Interviewer: The target is deoxyribose-phosphate aldolase from Enterococcus: MTQFKDMLSFRFLQAGLTDWLLKDTITEFKTLGVQEVIVLPSDLRRAKQLTDGSEIQVGCAVDFPLAQGTIAKKAFEIGHSFMDGADFLEVWLPAALLVEKERTADLAELMETSRSLALSGGEIRWAVNTSLMNELTKIQVAQRLKAWDWPSITLGQQLTVSDALHDVSIFALDGGPQLTIQVNTAASVTDQKSLVDLLQAGAAKIGVPFTESALLLNE

The starting minibinder is: KISEKRIIQIVKQGVVLFLSGVLKNKDDIIEWVRKKLGDNFDEEVVTKLVRELFDEYGIDFDKN

The two are predicted to dock like this:
Amino acid sequence: MTQFKDMLSFRFLQAGLTDWLLKDTITEFKTLGVQEVIVLPSDLRRAKQLTDGSEIQVGCAVDFPLAQGTIAKKAFEIGHSFMDGADFLEVWLPAALLVEKERTADLAELMETSRSLALSGGEIRWAVNTSLMNELTKIQVAQRLKAWDWPSITLGQQLTVSDALHDVSIFALDGGPQLTIQVNTAASVTDQKSLVDLLQAGAAKIGVPFTESALLLNE
Amino acid sequence: KISEKRIIQIVKQGVVLFLSGVLKNKDDIIEWVRKKLGDNFDEEVVTKLVRELFDEYGIDFDKN
């Protein structure tokens, strides 16, 4: 399934990832032609070192998994992760920050600071854990992204295929035609039918656990 | 109004569906993209992007 190579984001977001497993996996990924990986902040400098001389893009998850850090914590982590060499950041936001009226000033502060920090570094991709939201909240978040004309959103952390299809469909409909959608799935998304269904629903990128490298083998 | 970057992403999605056997030929790709873009669809732009991607994959545009 090498045709999905540019659409897969391989996620190293488990706590306690050993140095030897990271090194072994990235070495294999260089031979498989992996295009993108994402790591936790403490693994970022090592991942950049291990991918040096390759075309692999290395992202860093910010305020993952809970998204409950203060605006100052998020901003510091954004700036430091770019200084550590991240090619892009996946910045996790609580739904409340996007939809609650009293949070408008906080959101504006984060967005302005993030834009400034990105000018000296790479790309910022916003992320929301849709598994924590009811249907109304998902629609409200999508409509907010449309109103702000945001270029992208990343949905969920380890969704089932069914939940991933549902959430992609909402954001494709309500987030407007400009919105690039990534959806993150559990290890059960390993067949071509599931990847095809997610693409047809409107996903541009699919985040998978790093253990799913078999998706790139010729079959 | 939709950005050029987003149009390129949608065309890439269509080409991947073709490489996956879901779409059968270049005309199927162009129609799939037309449905996704709606009023933002420009046949000349989309056809050019499909040709460029086919060239990257080593696929003969005129034969597919």

All structures and binding effects here are computed predictions rather than measurements. What does Q13→Y do to the binder?

Designer: Computed binding goes down sharply. Q13, on the binder's first helix, rests against target M7, L199 and A204 and hydrogen-bonds to the backbone of A203. With tyrosine, the model finds no reliable placement, so the ring is probably too bulky for this spot.

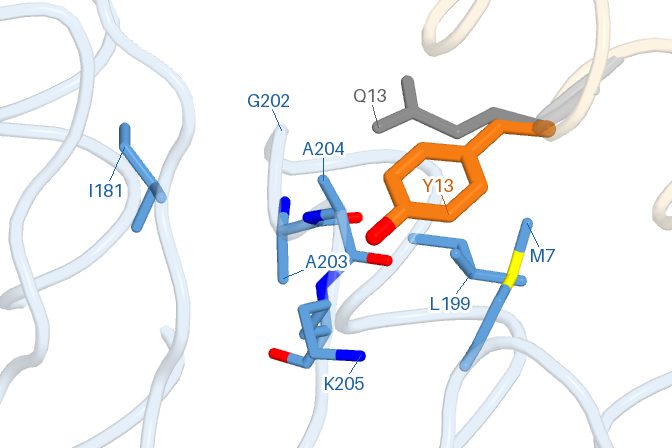
Q13→Y overlaid on the earlier pose near target M7, L199 and A204, with the old side chain gray, the new one orange and target residues blue. Each close-up shows one of several predicted models, with close polar atoms joined by dashes; the description keeps to bonds found in a majority of the models.

Interviewer: What about R6→Q + S20→A + V22→A?

Designer: That mutant is a poorer predicted binder than the starting design, which remains our template. Binder R6 hydrogen-bonds to the target backbone at P177 and L179, S20 bonds to target Q3 and Q192, and V22 touches target V196. The mutant's pose is uncertain, and I can't separate the three changes.

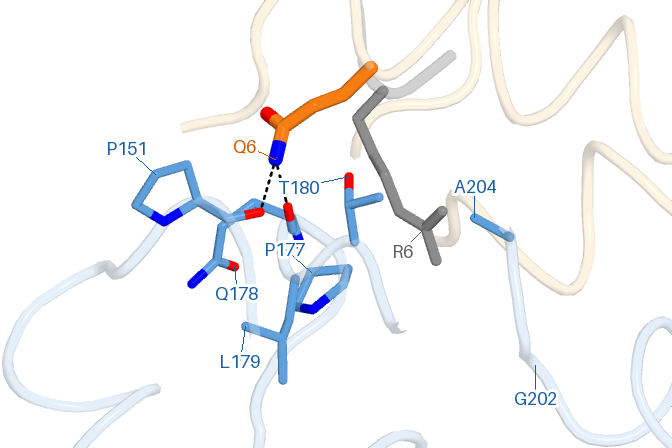
R6→Q beside target P177, Q178 and L179.

Interviewer: And S20→A alone?

Designer: Computed binding is about the same. This first-helix position gives up its hydrogen bond to target Q3, but alanine sits against target F4 and keeps the backbone bond to Q192. A small nonpolar contact seems to make up for the polar one. The template keeps serine.

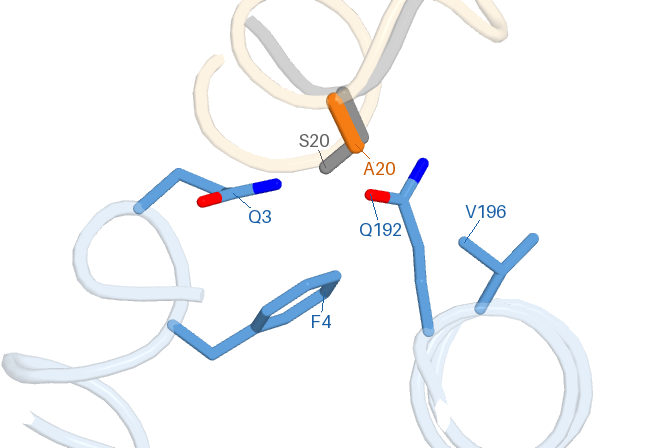
S20→A with target Q3, F4 and Q192.

Interviewer: How does Y57→I fare, in the third helix?

Designer: It is far less likely to bind, by the model, and has no dependable pose. Binder Y57 only grazes target Q3, so the contacts don't explain this. The ring may support the binder's own fold.

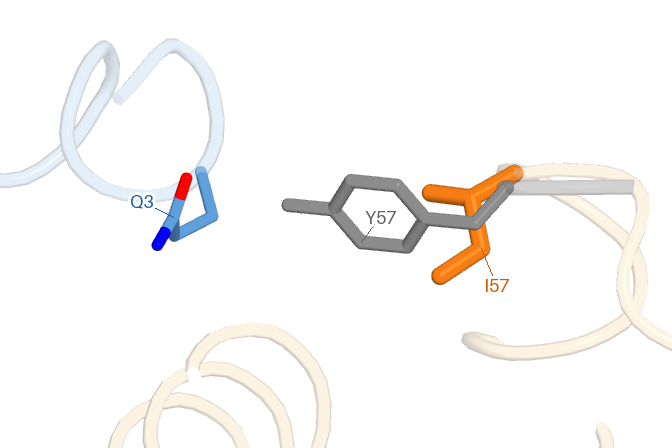
Y57→I overlaid on the earlier pose near target Q3.

Interviewer: What happens with Q13→M?

Designer: Computed binding goes up, and this becomes the template. Methionine loses the hydrogen bond to target A203, keeps the contacts with M7, L199 and A204, and adds G202. A flexible, nonpolar chain plausibly suits this greasy patch better than an amide does. Meanwhile, binder S3 loses its hydrogen bonds to target Q178, and binder I2 comes into contact with that residue.

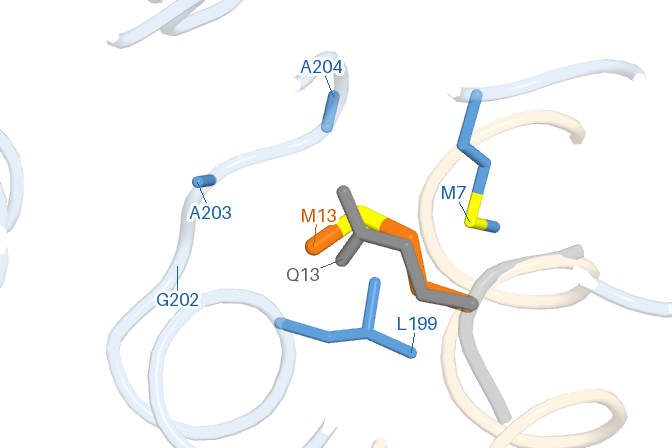
Q13→M among target M7, L199, G202 and A204.

Interviewer: What does R6→A + M13→L + K36→T give?

Designer: A much poorer predicted binder, with no convincing pose. Alanine can't reproduce R6's bonds to the target backbone, leucine branches where M13 is slender, and threonine is probably too short to reach target Q200's backbone as K36 does from the second helix. Any of these could be responsible.

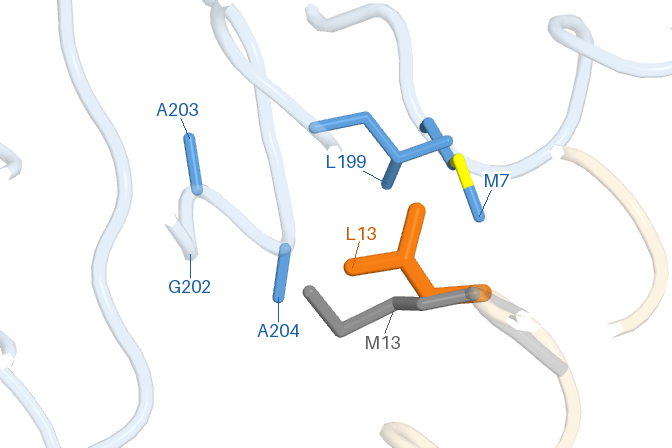
M13→L overlaid on the earlier pose near target M7, L199 and A204.

Interviewer: And Q9→M + M13→S + L19→Y?

Designer: Computed binding falls steeply. Along the template's first helix, Q9 hydrogen-bonds to target T180, M13 covers the patch around target M7, and L19 leans on target Q3. The changes remove a polar group, shrink a nonpolar side chain and add a ring. The model can't place this mutant with confidence, and which change matters most is unclear.

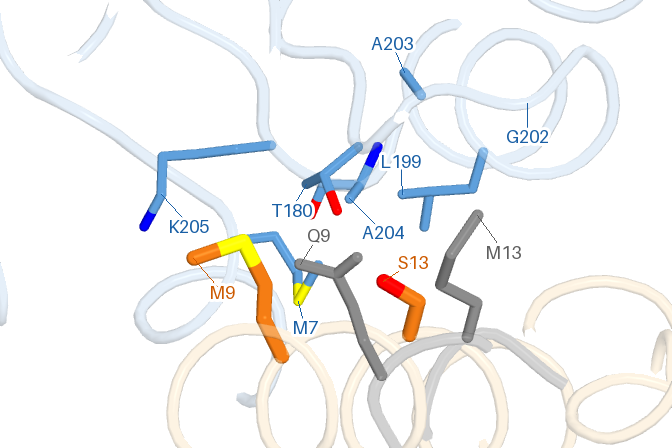
M13→S and Q9→M near target M7, T180 and A204.

Interviewer: How about R6→F by itself?

Designer: By the model, it is much less likely to bind. Phenylalanine lies against target Q178 and T180 but can't donate arginine's hydrogen bonds to the backbone of P177 and L179. Binder I2 also loses touch with target P177. I infer that this target loop needs a hydrogen-bond donor, and that packing is no substitute.

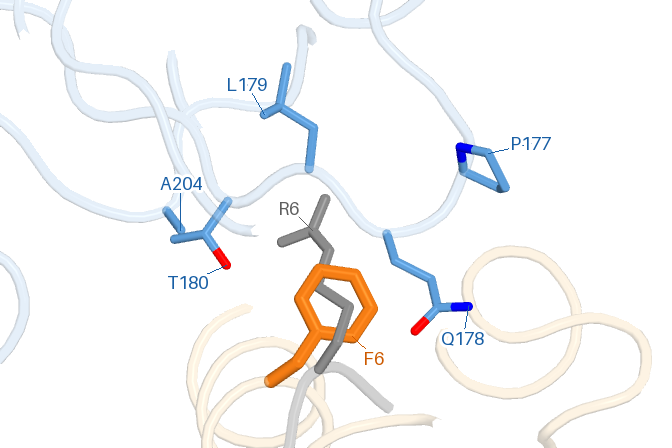
R6→F beside target P177, Q178, L179 and T180.

Interviewer: What does W32→F do in the second helix?

Designer: It makes a better predicted binder and joins M13 in the template. Either ring only brushes target L199 and Q200, while binder M13 trades its contact with target L199 for one with A203. The smaller ring might let the helices settle differently, but the contacts offer no clear explanation.

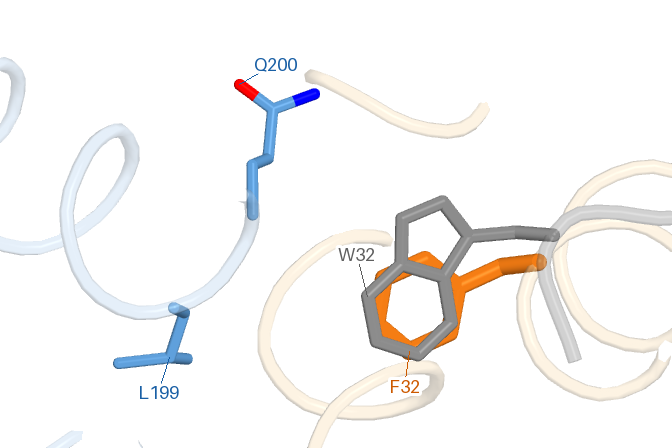
W32→F near target L199 and Q200.

Interviewer: And L17→F in the first helix?

Designer: Computed binding goes down a long way. Binder L17 nestles against V196, L199 and Q200 on a target helix. Phenylalanine yields no trustworthy pose, which suggests that the space fits leucine but not a larger, rigid ring.

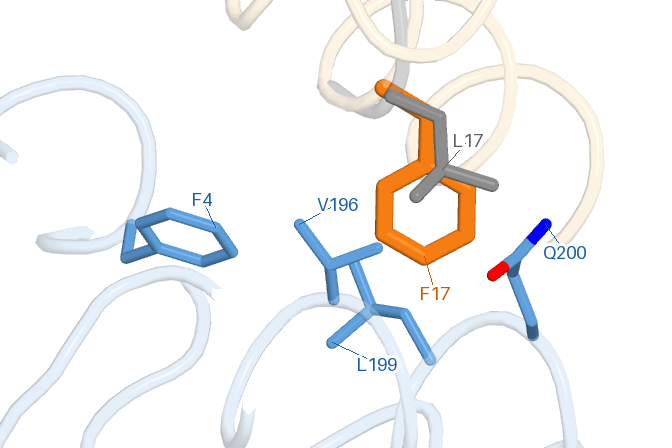
L17→F overlaid on the earlier pose near target V196, L199 and Q200.

Interviewer: What about K12→Q on the same helix?

Designer: It is a far poorer predicted binder, without a settled pose. Binder K12 makes only glancing contact with target M7, so direct contacts don't account for the drop.

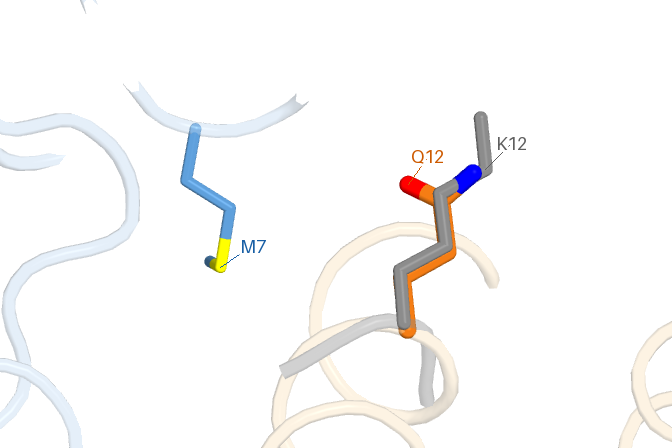
K12→Q near target M7.

Interviewer: How does K36→Q compare with the template?

Designer: The model rates it far less likely to bind and can't position it reliably. Binder K36 donates a hydrogen bond to the backbone of target Q200, near the end of a helix. Glutamine can donate too, but it is shorter and neutral, so reach or positive charge probably matters.

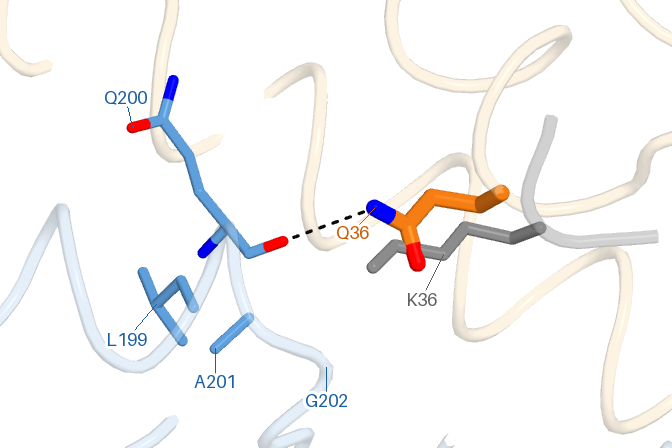
K36→Q beside target Q200, A201 and G202.

Interviewer: And K12→N?

Designer: Computed binding holds about level, and the template keeps lysine. Asparagine also just skims target M7, while binder M13 loses its contact with target A203. Since asparagine is neutral too, lost charge alone can't explain the glutamine result at this position.

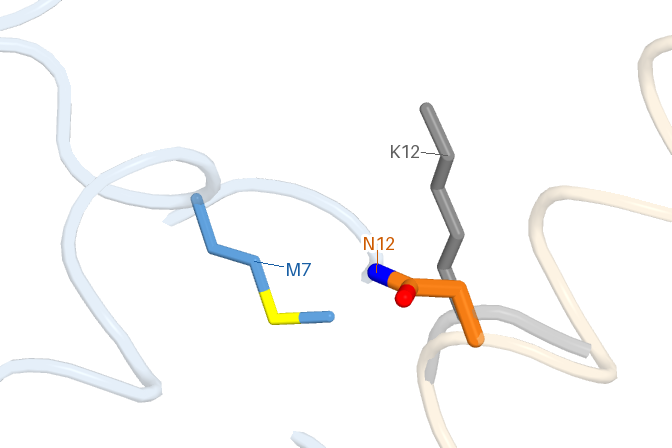
K12→N near target M7.

Interviewer: What comes of I2→V + S20→A + V22→A?

Designer: Computed binding rises, and all three enter the template. In the binder's loops, V2 still meets target P177 and Q178, A22 still meets target V196, and S3 regains a backbone hydrogen bond to target Q178. Binder A20 again swaps the bond to target Q3 for contact with F4. No single change can take the credit. Both alanines also appeared in the poorer mutant containing R6→Q, which casts suspicion on that change, although the templates differ.

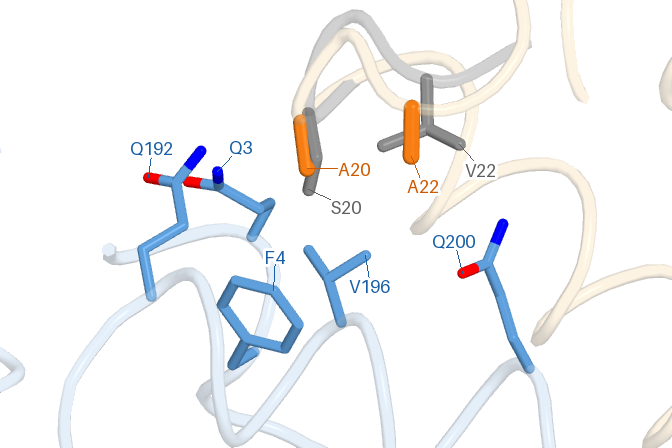
S20→A and V22→A near target Q3, F4, Q192 and V196.

Interviewer: What does D27→E do?

Designer: It is about as likely to bind, by the model, so aspartate stays. Neither side chain makes lasting contact with the target from this second-helix position, and the charge is conserved.

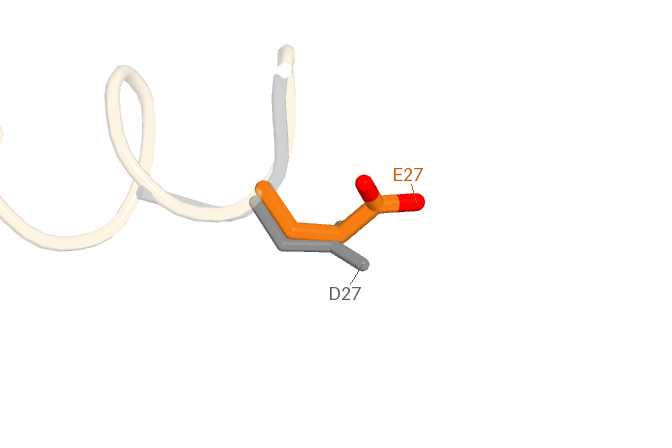
D27→E, with no target residue close enough to draw.

Interviewer: What about K12→Q on this template?

Designer: Computed binding goes down, though less severely than before. This time the mutant keeps a pose, with glutamine hardly touching target M7, much like lysine. Binder V2 loses contact with target Q178, but why that should follow is unclear.

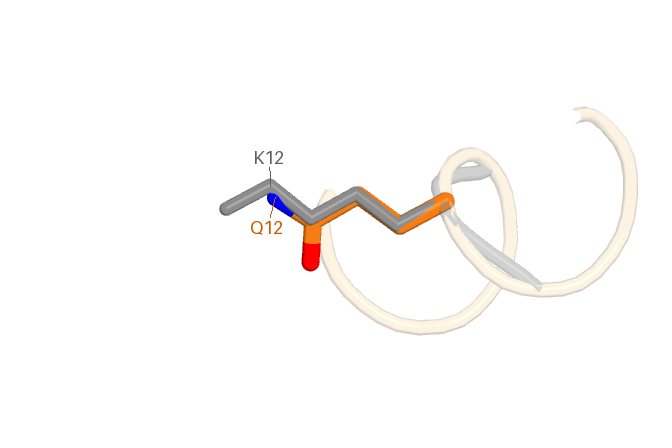
K12→Q, with no target residue close enough to draw.

Interviewer: And K1→S?

Designer: It is neither a better nor a poorer predicted binder, and the template stays as it is. Both residues sit at the binder's tip and scarcely reach target Q178, so there is probably little to gain or lose.

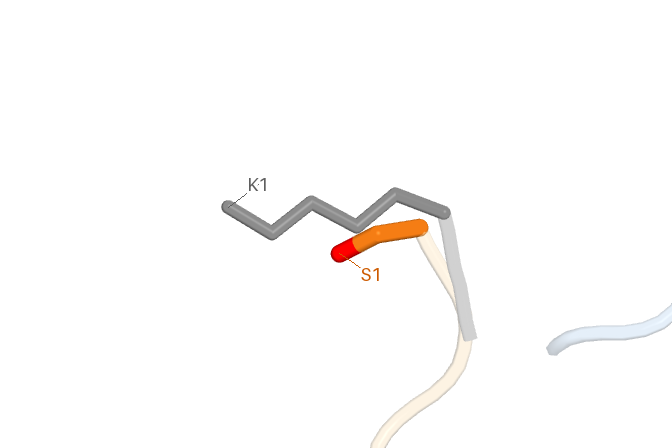
K1→S, with no target residue close enough to draw.

Interviewer: Which design is best overall?

Designer: The one carrying I2→V + Q13→M + S20→A + V22→A + W32→F. It is a far better predicted binder than the start, with a confidently modelled interface. Its sequence is: KVSEKRIIQIVKMGVVLFLAGALKNKDDIIEFVRKKLGDNFDEEVVTKLVRELFDEYGIDFDKN

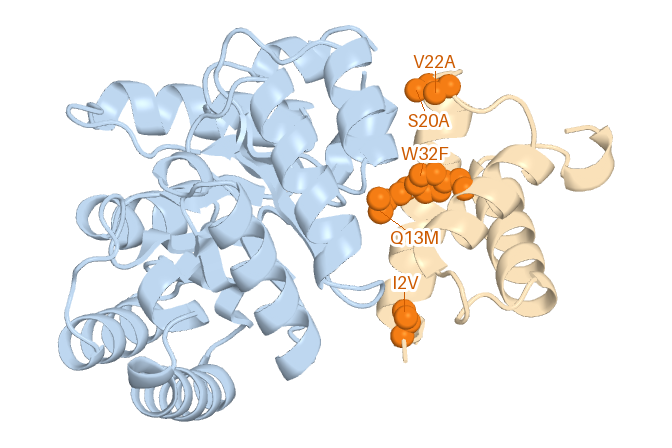
The whole final complex, with the target pale blue, the binder pale orange and side chains that differ from the start as orange spheres.

Interviewer: So what does this target want from a binder?

Designer: The predictions favor a helix that lays well-fitted nonpolar side chains across target F4, M7, V196, L199 and A204. That means flexible methionine at binder position 13 and leucine at 17, alongside V16, which also lies on this surface. Alanines suffice at 20 and 22. Phenylalanine is preferred to tryptophan at 32, where it ends up against target Q200.

Around that patch, they favor long, positively charged donors that reach the target backbone: binder R6 for target P177 and L179, and binder K36 for target Q200 and A201. Binder Q9 bonds to target T180, and binder V2 and S3 meet target Q178, though their separate contributions are unknown.

They argue against aromatic rings at binder positions 6, 13 and 17, against glutamine at 12 or 36, and against replacing Y57 with isoleucine, even though that residue hardly meets the target.